# Substitutions in a nanobody against a CENP-V/GFA domain protein

The binder covers a mixed surface on a CENP-V/GFA domain-containing protein from Actinomycetes: several strands, the loops around them and short helical stretches, with aromatic, acidic and basic side chains among them. Every structure and binding outcome described here is a computational prediction, not a measurement.

Target sequence: MSTSGTELRSGGCLCGKIKFTVVGEPDYPHTCSCPHCQKLSGGPMMSWVSFPLVGLVWTGASGTPSWYYTFEGETKRGFCPSCGSQLCALDDGGDTIAITLSALDEATDLIPVNQSFRGDAVTWLPQVSDTRHSVVG

Starting nanobody: QVQLQESGGGLVQAGGSLRLSCAASGSIRSLYEMTWYRQAPGKQREWVATMSYFPKPEYASSVEGRFTLSRDNAKNTVYLQMNSLKPEDTAVYYCNLDGPLGGYWGQGTQVTVSS

In silico complex, binder last:
């Protein structure tokens, strides 16, 4: 079941003005229930997967997303200013970019393997299990 | 890229204490959540304790009152103080960093509690 890191995936915002492609191995599909993810999404969580930053290309007519620092000088969230879609997160100086699963055109194979910040999660929604270590050598 | 290095494991008699350390490198200001897990041979990995930037430290019921998390931000290090150790605490202890930019794991440190 090995997929090479040369696979291209595409995605974008709801209105189509921000679009992208990524090339590289997807890493760590997961959900996050932290207060920032709840406030920014308006929901109980966001979902994420990371790719090598070097393989990212912004392809839409409006170019790159707008950015908001949730941790000033450290971590910023990329969104479409026209439709509000939350697309990605990026650390300053980092070499990976986290993409929201919902921003990808095809992500059914990217099953979350953990939920971060479970202690902040709402009580009315089942938690996502940590499955990263279910296979012991 | 963040690298995690656990240390402080070893052999200790029941009733004793150990202090585990998990030192993070790279982008230290983006640490959202640091979790200790443990895994005994033939068992599933067990959640032990979690500390986050949103300071809500939590502990598994099996360790509450005996284990204490603390954090030294200047050293980018989280500590697990383990007191009143029992043979049931014998395991490989793993440090994990979870956040929106990815999940990272250390290689683990062995804790062995003899009776």
């Amino acid at each position: 079941m090995s997929t090479s890191g040369t696979e291209l995936r595409s995605g974008g915002c709801l209105c189509g003005k921000i679009k992208f492609t990524v090339v590289g191995e997807p890493d760590y599909p997961h959900t996050c229930s932290c207060p920032h993810c709840q406030k920014l999404s308006g929901g109980p969580m966001m979902s994420w997967v990371s790719f090598p930053l070097v393989g990212l290309v912004w392809t839409g007519a409006s170019g790159t997303p707008s950015w908001y620092y949730t941790f000033e000088g450290e971590t910023k969230r990329g969104f479409c200013p026209s439709c509000g879609s939350q697309l990605c997160a990026l650390d300053d100086g980092g070499d990976t970019i986290a993409i929201t699963l919902s921003a990808l055109d095809e992500a059914t194979d990217l099953i979350p393997v953990n939920q971060s910040f479970r202690g902040d999660a709402v009580t009315w929604l089942p938690q996502v299990s940590d499955t990263r270590h279910s296979v012991v050598g | 890229q963040v690298q995690l290095q656990e240390s402080g494991g070893g052999l200790v008699q029941a009733g004793g204490s150990l202090r585990l350390s998990c030192a993070a490198s790279g982008s230290i200001r983006s640490l959202y959540e640091m979790t200790w897990y443990r895994q005994a041979p033939g068992k599933q990995r067990e959640w032990v304790a979690t500390m986050s930037y949103f300071p809500k430290p939590e502990y598994a019921s099996s360790v509450e009152g005996r284990f204490t998390l603390s954090r030294d931000n200047a050293k980018n290090t989280v500590y697990l103080q383990m007191n009143s150790l029992k043979p049931e605490d014998t395991a490989v202890y793993y440090c994990n960093l979870d956040g929106p930019l990815g999940g990272y794991w250390g290689q683990g440190t062995q804790v062995t509690v003899s009776s």

Numbering is sequential along each chain and follows no antibody scheme. At the start, CDR1 reaches the target's E74 and F117, CDR2 lies against its F71, F117 and C34 to H36, and CDR3 meets its D91 and R132. Each variant is built on the baseline, the best design so far, and compared with it.

## 1. D98T

Introducing D98T is predicted to lower binding. In CDR3, D98 forms a salt bridge with the target's R132, which neutral threonine cannot do. That loss may contribute, but the variant's pose is too uncertain to tell. The starting design remains the baseline.

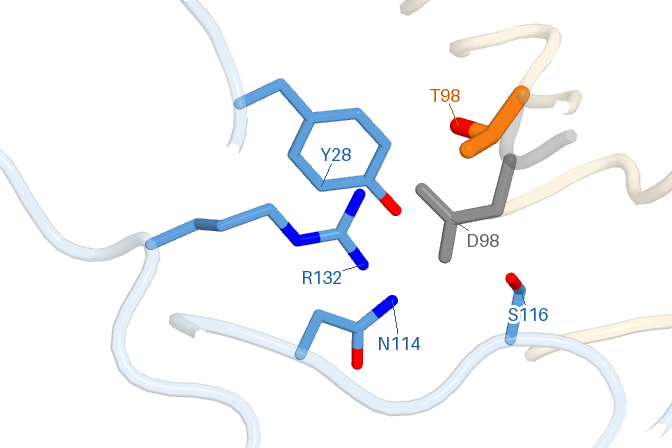
D98T beside target residues Y28, N114, S116 and R132, with the old side chain gray, the new one orange and the target blue. Here and below, any dashes link polar atoms that lie close in one sampled model; the text goes by what most predictions agree on, which may be fewer bonds.

## 2. S30R

For predicted binding, S30R is beneficial. The CDR1 serine makes a backbone hydrogen bond to the target's E74. Arginine keeps it, adds a salt bridge to E74 and rests against both E74 and the target's F71, which binder F54 now also touches. A long, positive side chain seems to suit this acidic and aromatic patch. R30 is carried forward.

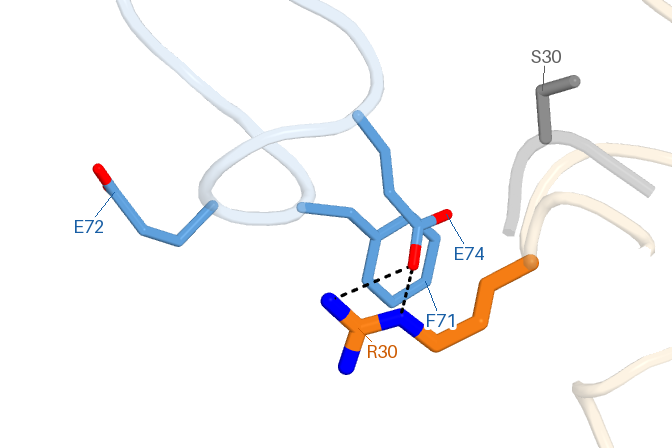
S30R with target residues F71, E72 and E74.

## 3. S52D

Computationally, the binder carrying S52D binds less well than the baseline. Either residue at this CDR2 position contacts the target's F117, but aspartate brings a negative charge close to the target's D120. Repulsion is the likely cost, and S52 stays.

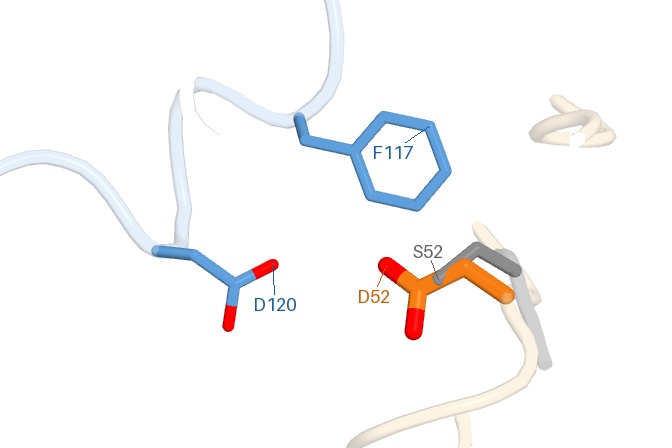
S52D near target residues F117 and D120.

## 4. R30S/E58Y

Introducing R30S/E58Y is expected to weaken binding. Serine still touches the target's F71 and hydrogen bonds to its E74, but the salt bridge is gone. In CDR2, Y58 settles against the target's G119, which glutamate only grazes, and binder R29 gains a salt bridge to the target's D91. Given variant 2, losing R30 probably outweighs these gains. Neither substitution is kept.

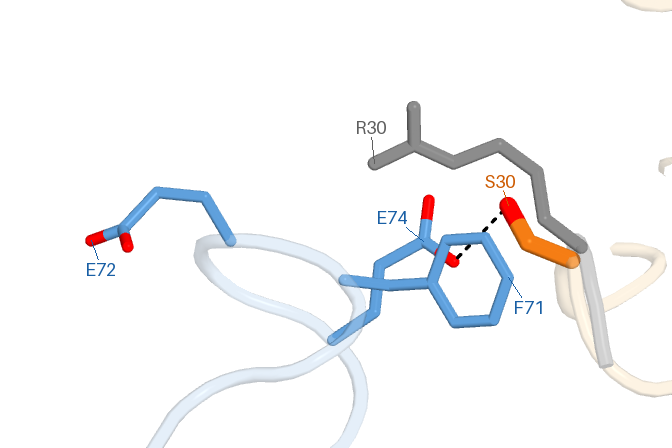
R30S with target residues F71, E72 and E74.

## 5. Y32P/E33D

For modelled binding, Y32P/E33D is very harmful. In the baseline's CDR1, Y32 hydrogen bonds to the target's D91, while E33 lies against its S116 and F117 and bonds to the F117 backbone. The variant cannot be placed reliably. Proline removes the hydroxyl and aspartate shortens the reach, so either could be responsible. Both are dropped.

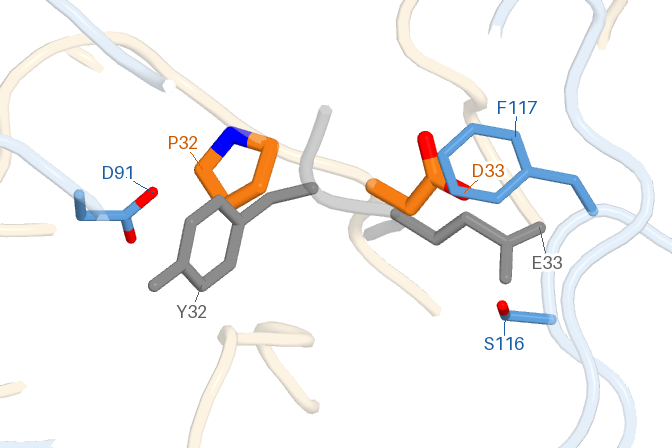
Y32P/E33D, overlaid on the baseline pose, with target residues D91, S116 and F117.

## 6. L101T

Computationally, the L101T variant binds comparably to the baseline. The CDR3 leucine nestles against the target's D91, I97 and A98. With threonine, these contacts give way to a backbone hydrogen bond to the target's S50, perhaps an even trade. L101 stays.

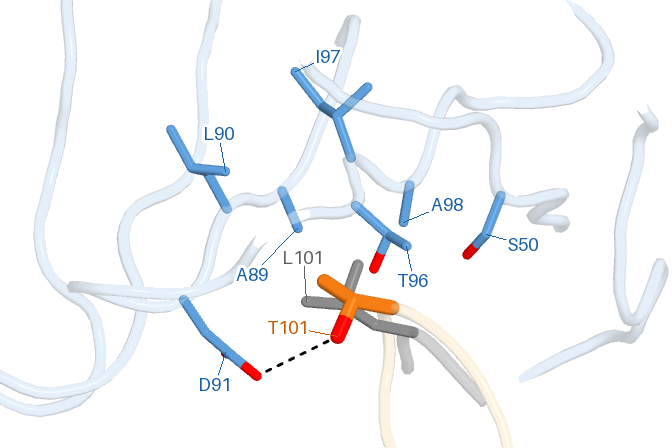
L101T among target residues S50, D91, I97 and A98.

## 7. G99Y/P100D

Introducing G99Y/P100D is predicted to lower binding sharply. Both original CDR3 residues touch the target only lightly, G99 at its Y28 and H30, and P100 at its H30, S50 and A98. No dependable pose emerges for the variant. Glycine and proline may shape the loop, or tyrosine may not fit. The baseline is unchanged.

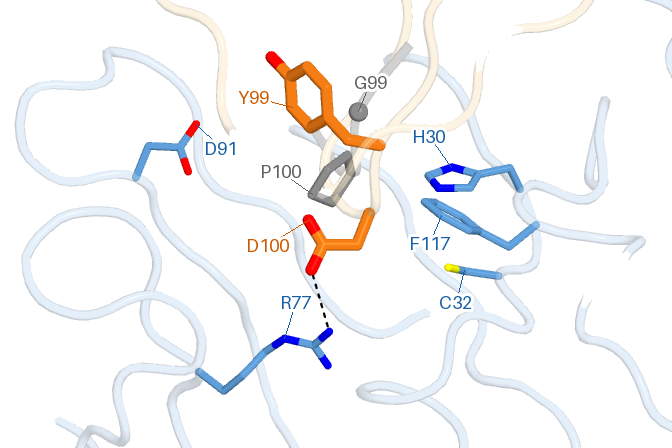
G99Y/P100D with target residues H30, R77, D91 and F117.

## 8. R29P

For computed binding, R29P is an improvement. In CDR1, R29 leans on the target's E74 and D91 and bonds to its backbone at E74 and D92, whereas proline only skims this area. Elsewhere, binder R45 and G99 gain hydrogen bonds to the target's H133 and H30, respectively, and L101 reaches its A89, while F54 leaves its C34 and F71. The local contacts do not explain the gain; proline may steady the loop. P29 joins the baseline.

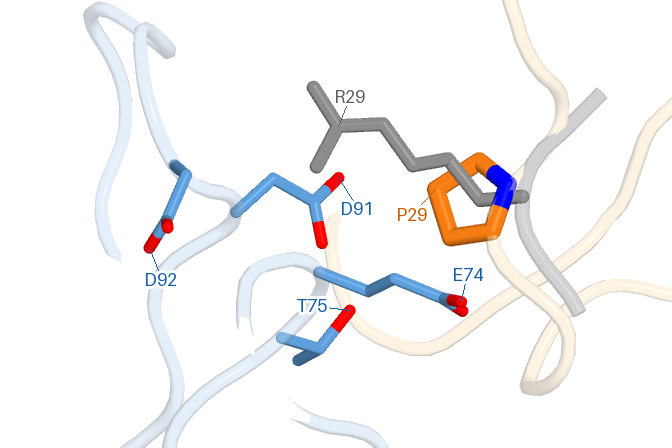
R29P beside target residues E74, T75, D91 and D92.

## 9. F54Y/L101I

Computationally, F54Y/L101I binds more favorably than the baseline. In CDR2, Y54 keeps contact with the target's P35 and trades its H36 and F117 for packing and a hydrogen bond with its D120. In CDR3, I101 retains the backbone bond to the target's S50 and similar strand contacts, with T96 replacing I97. Binder R45 loses its bond to the target's H133. The new hydroxyl, the altered branching or both may help, and both substitutions are kept.

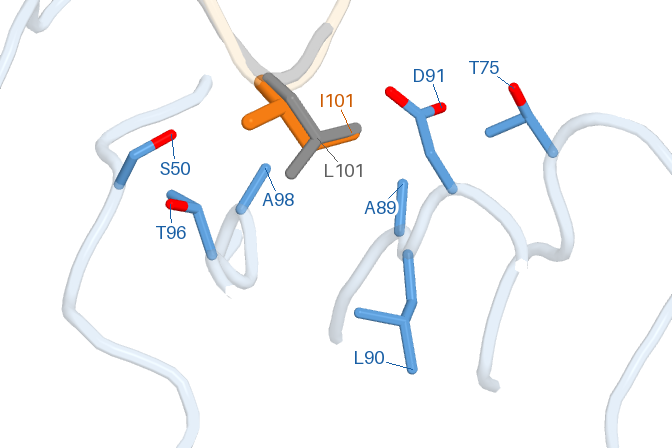
L101I among target residues S50, A89, L90, D91, T96 and A98.

## 10. N96D/D98I

Introducing N96D/D98I is expected to reduce binding greatly. In CDR3, D96 forms a salt bridge with the target's R132, which N96 hardly reaches. However, D98 in this baseline hydrogen bonds to the target's Y28 and N114, while isoleucine merely rests on its S116. Binder Y37 also loses its bond to R132, and CDR1 sheds some packing. Moving the acid apparently cannot offset these losses, and the pair is discarded.

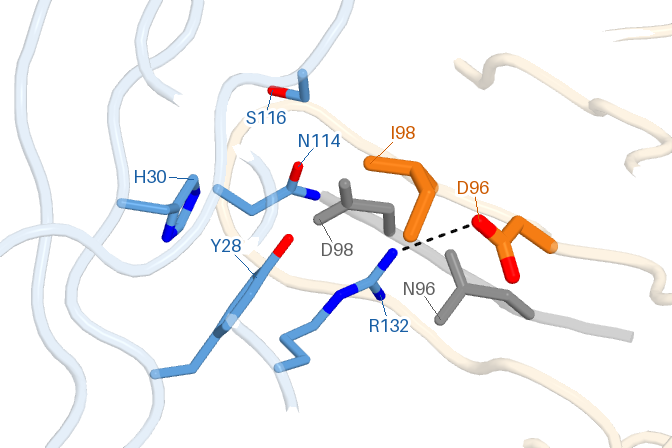
N96D/D98I with target residues Y28, N114, S116 and R132.

## 11. P29Y/L31F

For predicted binding, P29Y/L31F is strongly harmful. In CDR1, Y29 meets the target's E74 and D91 more fully than proline does. F31 keeps the target's F71 but exchanges its H36 and T75 for C34. Binder R30 loses packing against the target's E74, although D98 regains its salt bridge. The added rings may crowd CDR1, and neither is kept.

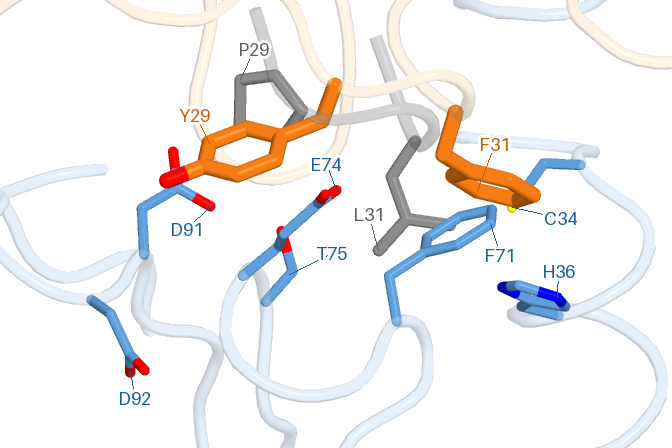
P29Y/L31F with target residues C34, H36, F71, E74, T75 and D91.

## 12. D98H/G99Y

Computationally, D98H/G99Y binds far less well than the baseline. Binder D98 bonds to the target's Y28 and N114, and the G99 backbone to its H30. The variant has no trustworthy pose, but larger rings could plausibly disturb this polar stretch of CDR3. G99Y again accompanies a large loss without being isolated. The baseline stands.

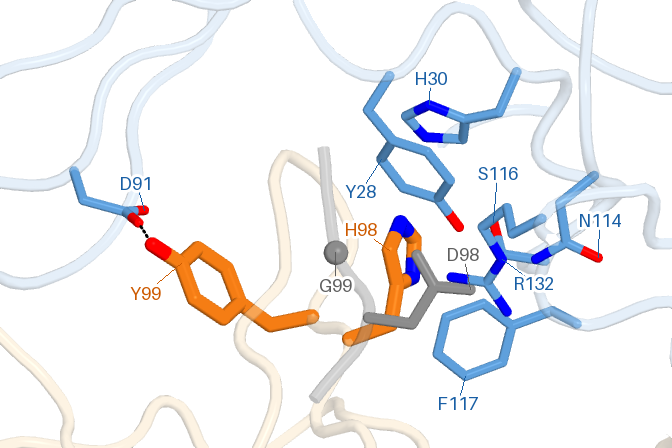
D98H/G99Y near target residues Y28, H30, N114 and R132.

## 13. E33Y/D98L

Introducing E33Y/D98L is predicted to cut binding severely. It removes the CDR1 carboxylate that bonds to the target's F117 backbone and the CDR3 carboxylate that bonds to its Y28 and N114. The new pose is too uncertain to read, and either loss could matter. Both acids stay.

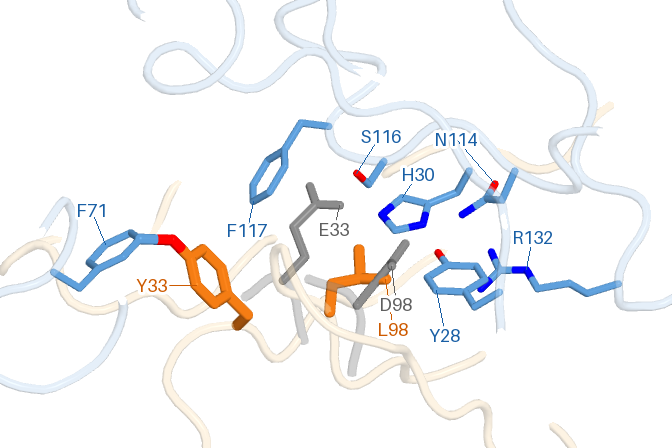
E33Y/D98L with target residues Y28, N114, F117 and R132.

## 14. L31F

For modelled binding, L31F alone is harmful. Phenylalanine preserves leucine's contacts with the target's H36 and F71 but again swaps its T75 for C34, suggesting that leucine fits better. The loss is smaller than in variant 11, so P29Y probably adds to the damage there. L31 stays.

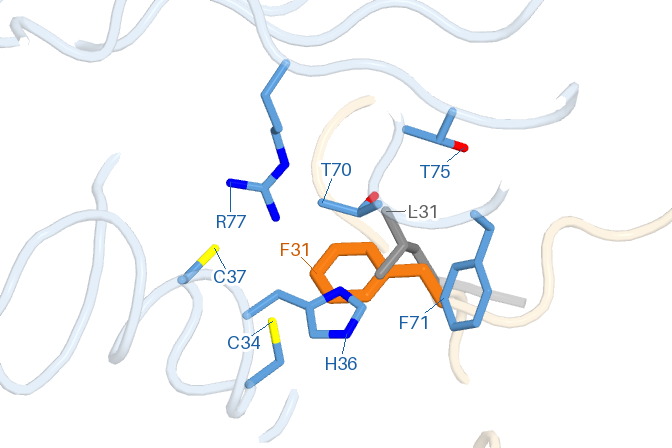
L31F among target residues C34, H36, F71 and T75.

## 15. S52N/G103S

Computationally, S52N/G103S binds better than the baseline. In CDR2, N52 touches the target's F117 as serine does. In CDR3, S103 rests on the target's Y28, which glycine only brushes, and hydrogen bonds to its R132. Binder N96 also bonds to R132, while D98 loses its bond to the target's N114 and P100 its contact with the target's W48. The contacts point toward S103, but neither substitution is tested alone. Both are carried forward.

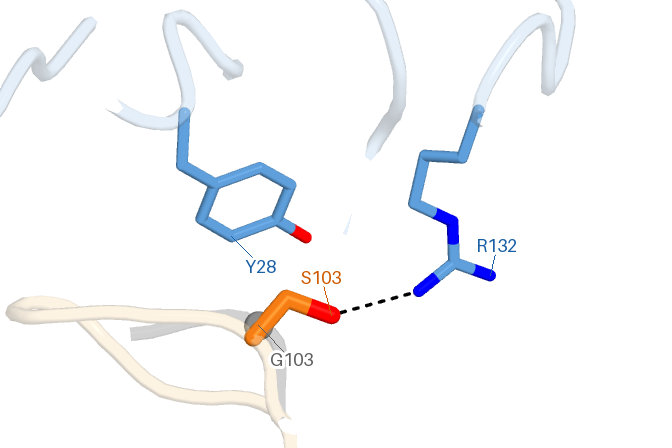
G103S with target residues Y28 and R132.

## 16. D98E

Introducing D98E is expected to lower binding. Glutamate keeps aspartate's contacts with the target's Y28 and R132 and adds a hydrogen bond to its N114. However, binder N96 loses its bond to R132, and binder Y53 leaves the target's H36. The extra length may displace neighboring contacts, so charge alone seems insufficient. D98 stays.

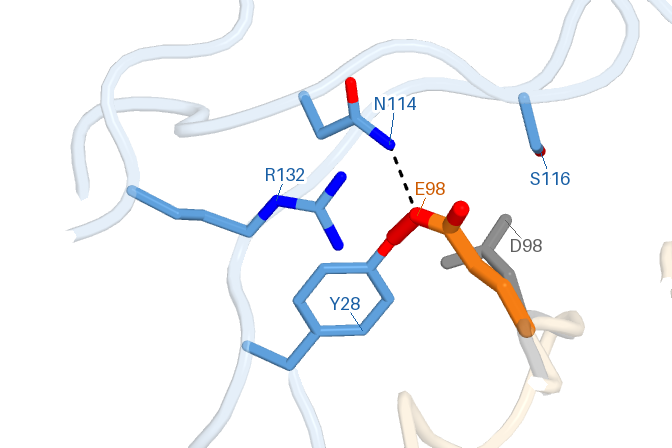
D98E beside target residues Y28, N114, S116 and R132.

## The resulting design and what the target favors

The best design is variant 15, which carries R29P/S30R/S52N/F54Y/L101I/G103S. It is predicted to bind far better than the start, with a confidently modelled interface.

Final sequence: QVQLQESGGGLVQAGGSLRLSCAASGSIPRLYEMTWYRQAPGKQREWVATMNYYPKPEYASSVEGRFTLSRDNAKNTVYLQMNSLKPEDTAVYYCNLDGPIGSYWGQGTQVTVSS

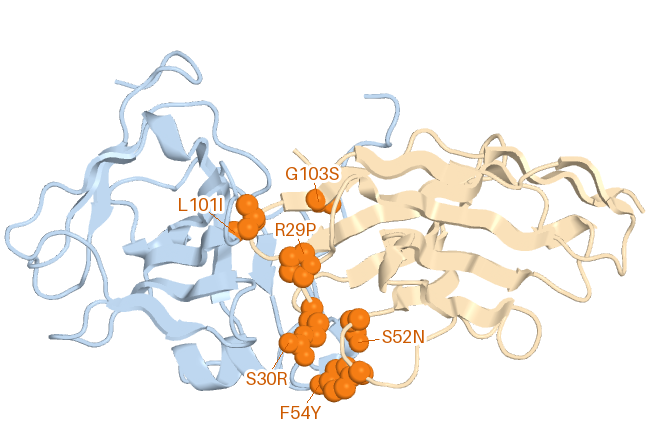
The final complex, with the target pale blue, the binder pale orange and side chains that differ from the start as orange spheres.

In CDR1, the predictions favor proline at 29, arginine at 30 against the target's E74 and F71, and leucine over phenylalanine at 31. Binder Y32 and E33 supply hydrogen bonds to the target's D91 and F117 backbone. In CDR2, they favor a neutral polar residue at 52 and tyrosine at 54 facing the target's D120, with Y53 covering its H36, F71 and F117.

In CDR3, they favor aspartate at 98, flanked by N96 and S103 in a polar network around the target's Y28 and R132. Binder I101 covers the target's strands, though threonine does about as well as leucine there. Framework Y37, R45, Y94 and W105 extend the interface along the target's D130 to V135. Support for N52, Y54, I101 and S103 comes only from paired substitutions.

The predictions disfavor an acid at binder position 52, added aromatic bulk at 29 and 31, every tested replacement of D98, and the paired changes that disturb Y32 and E33 or G99 and P100.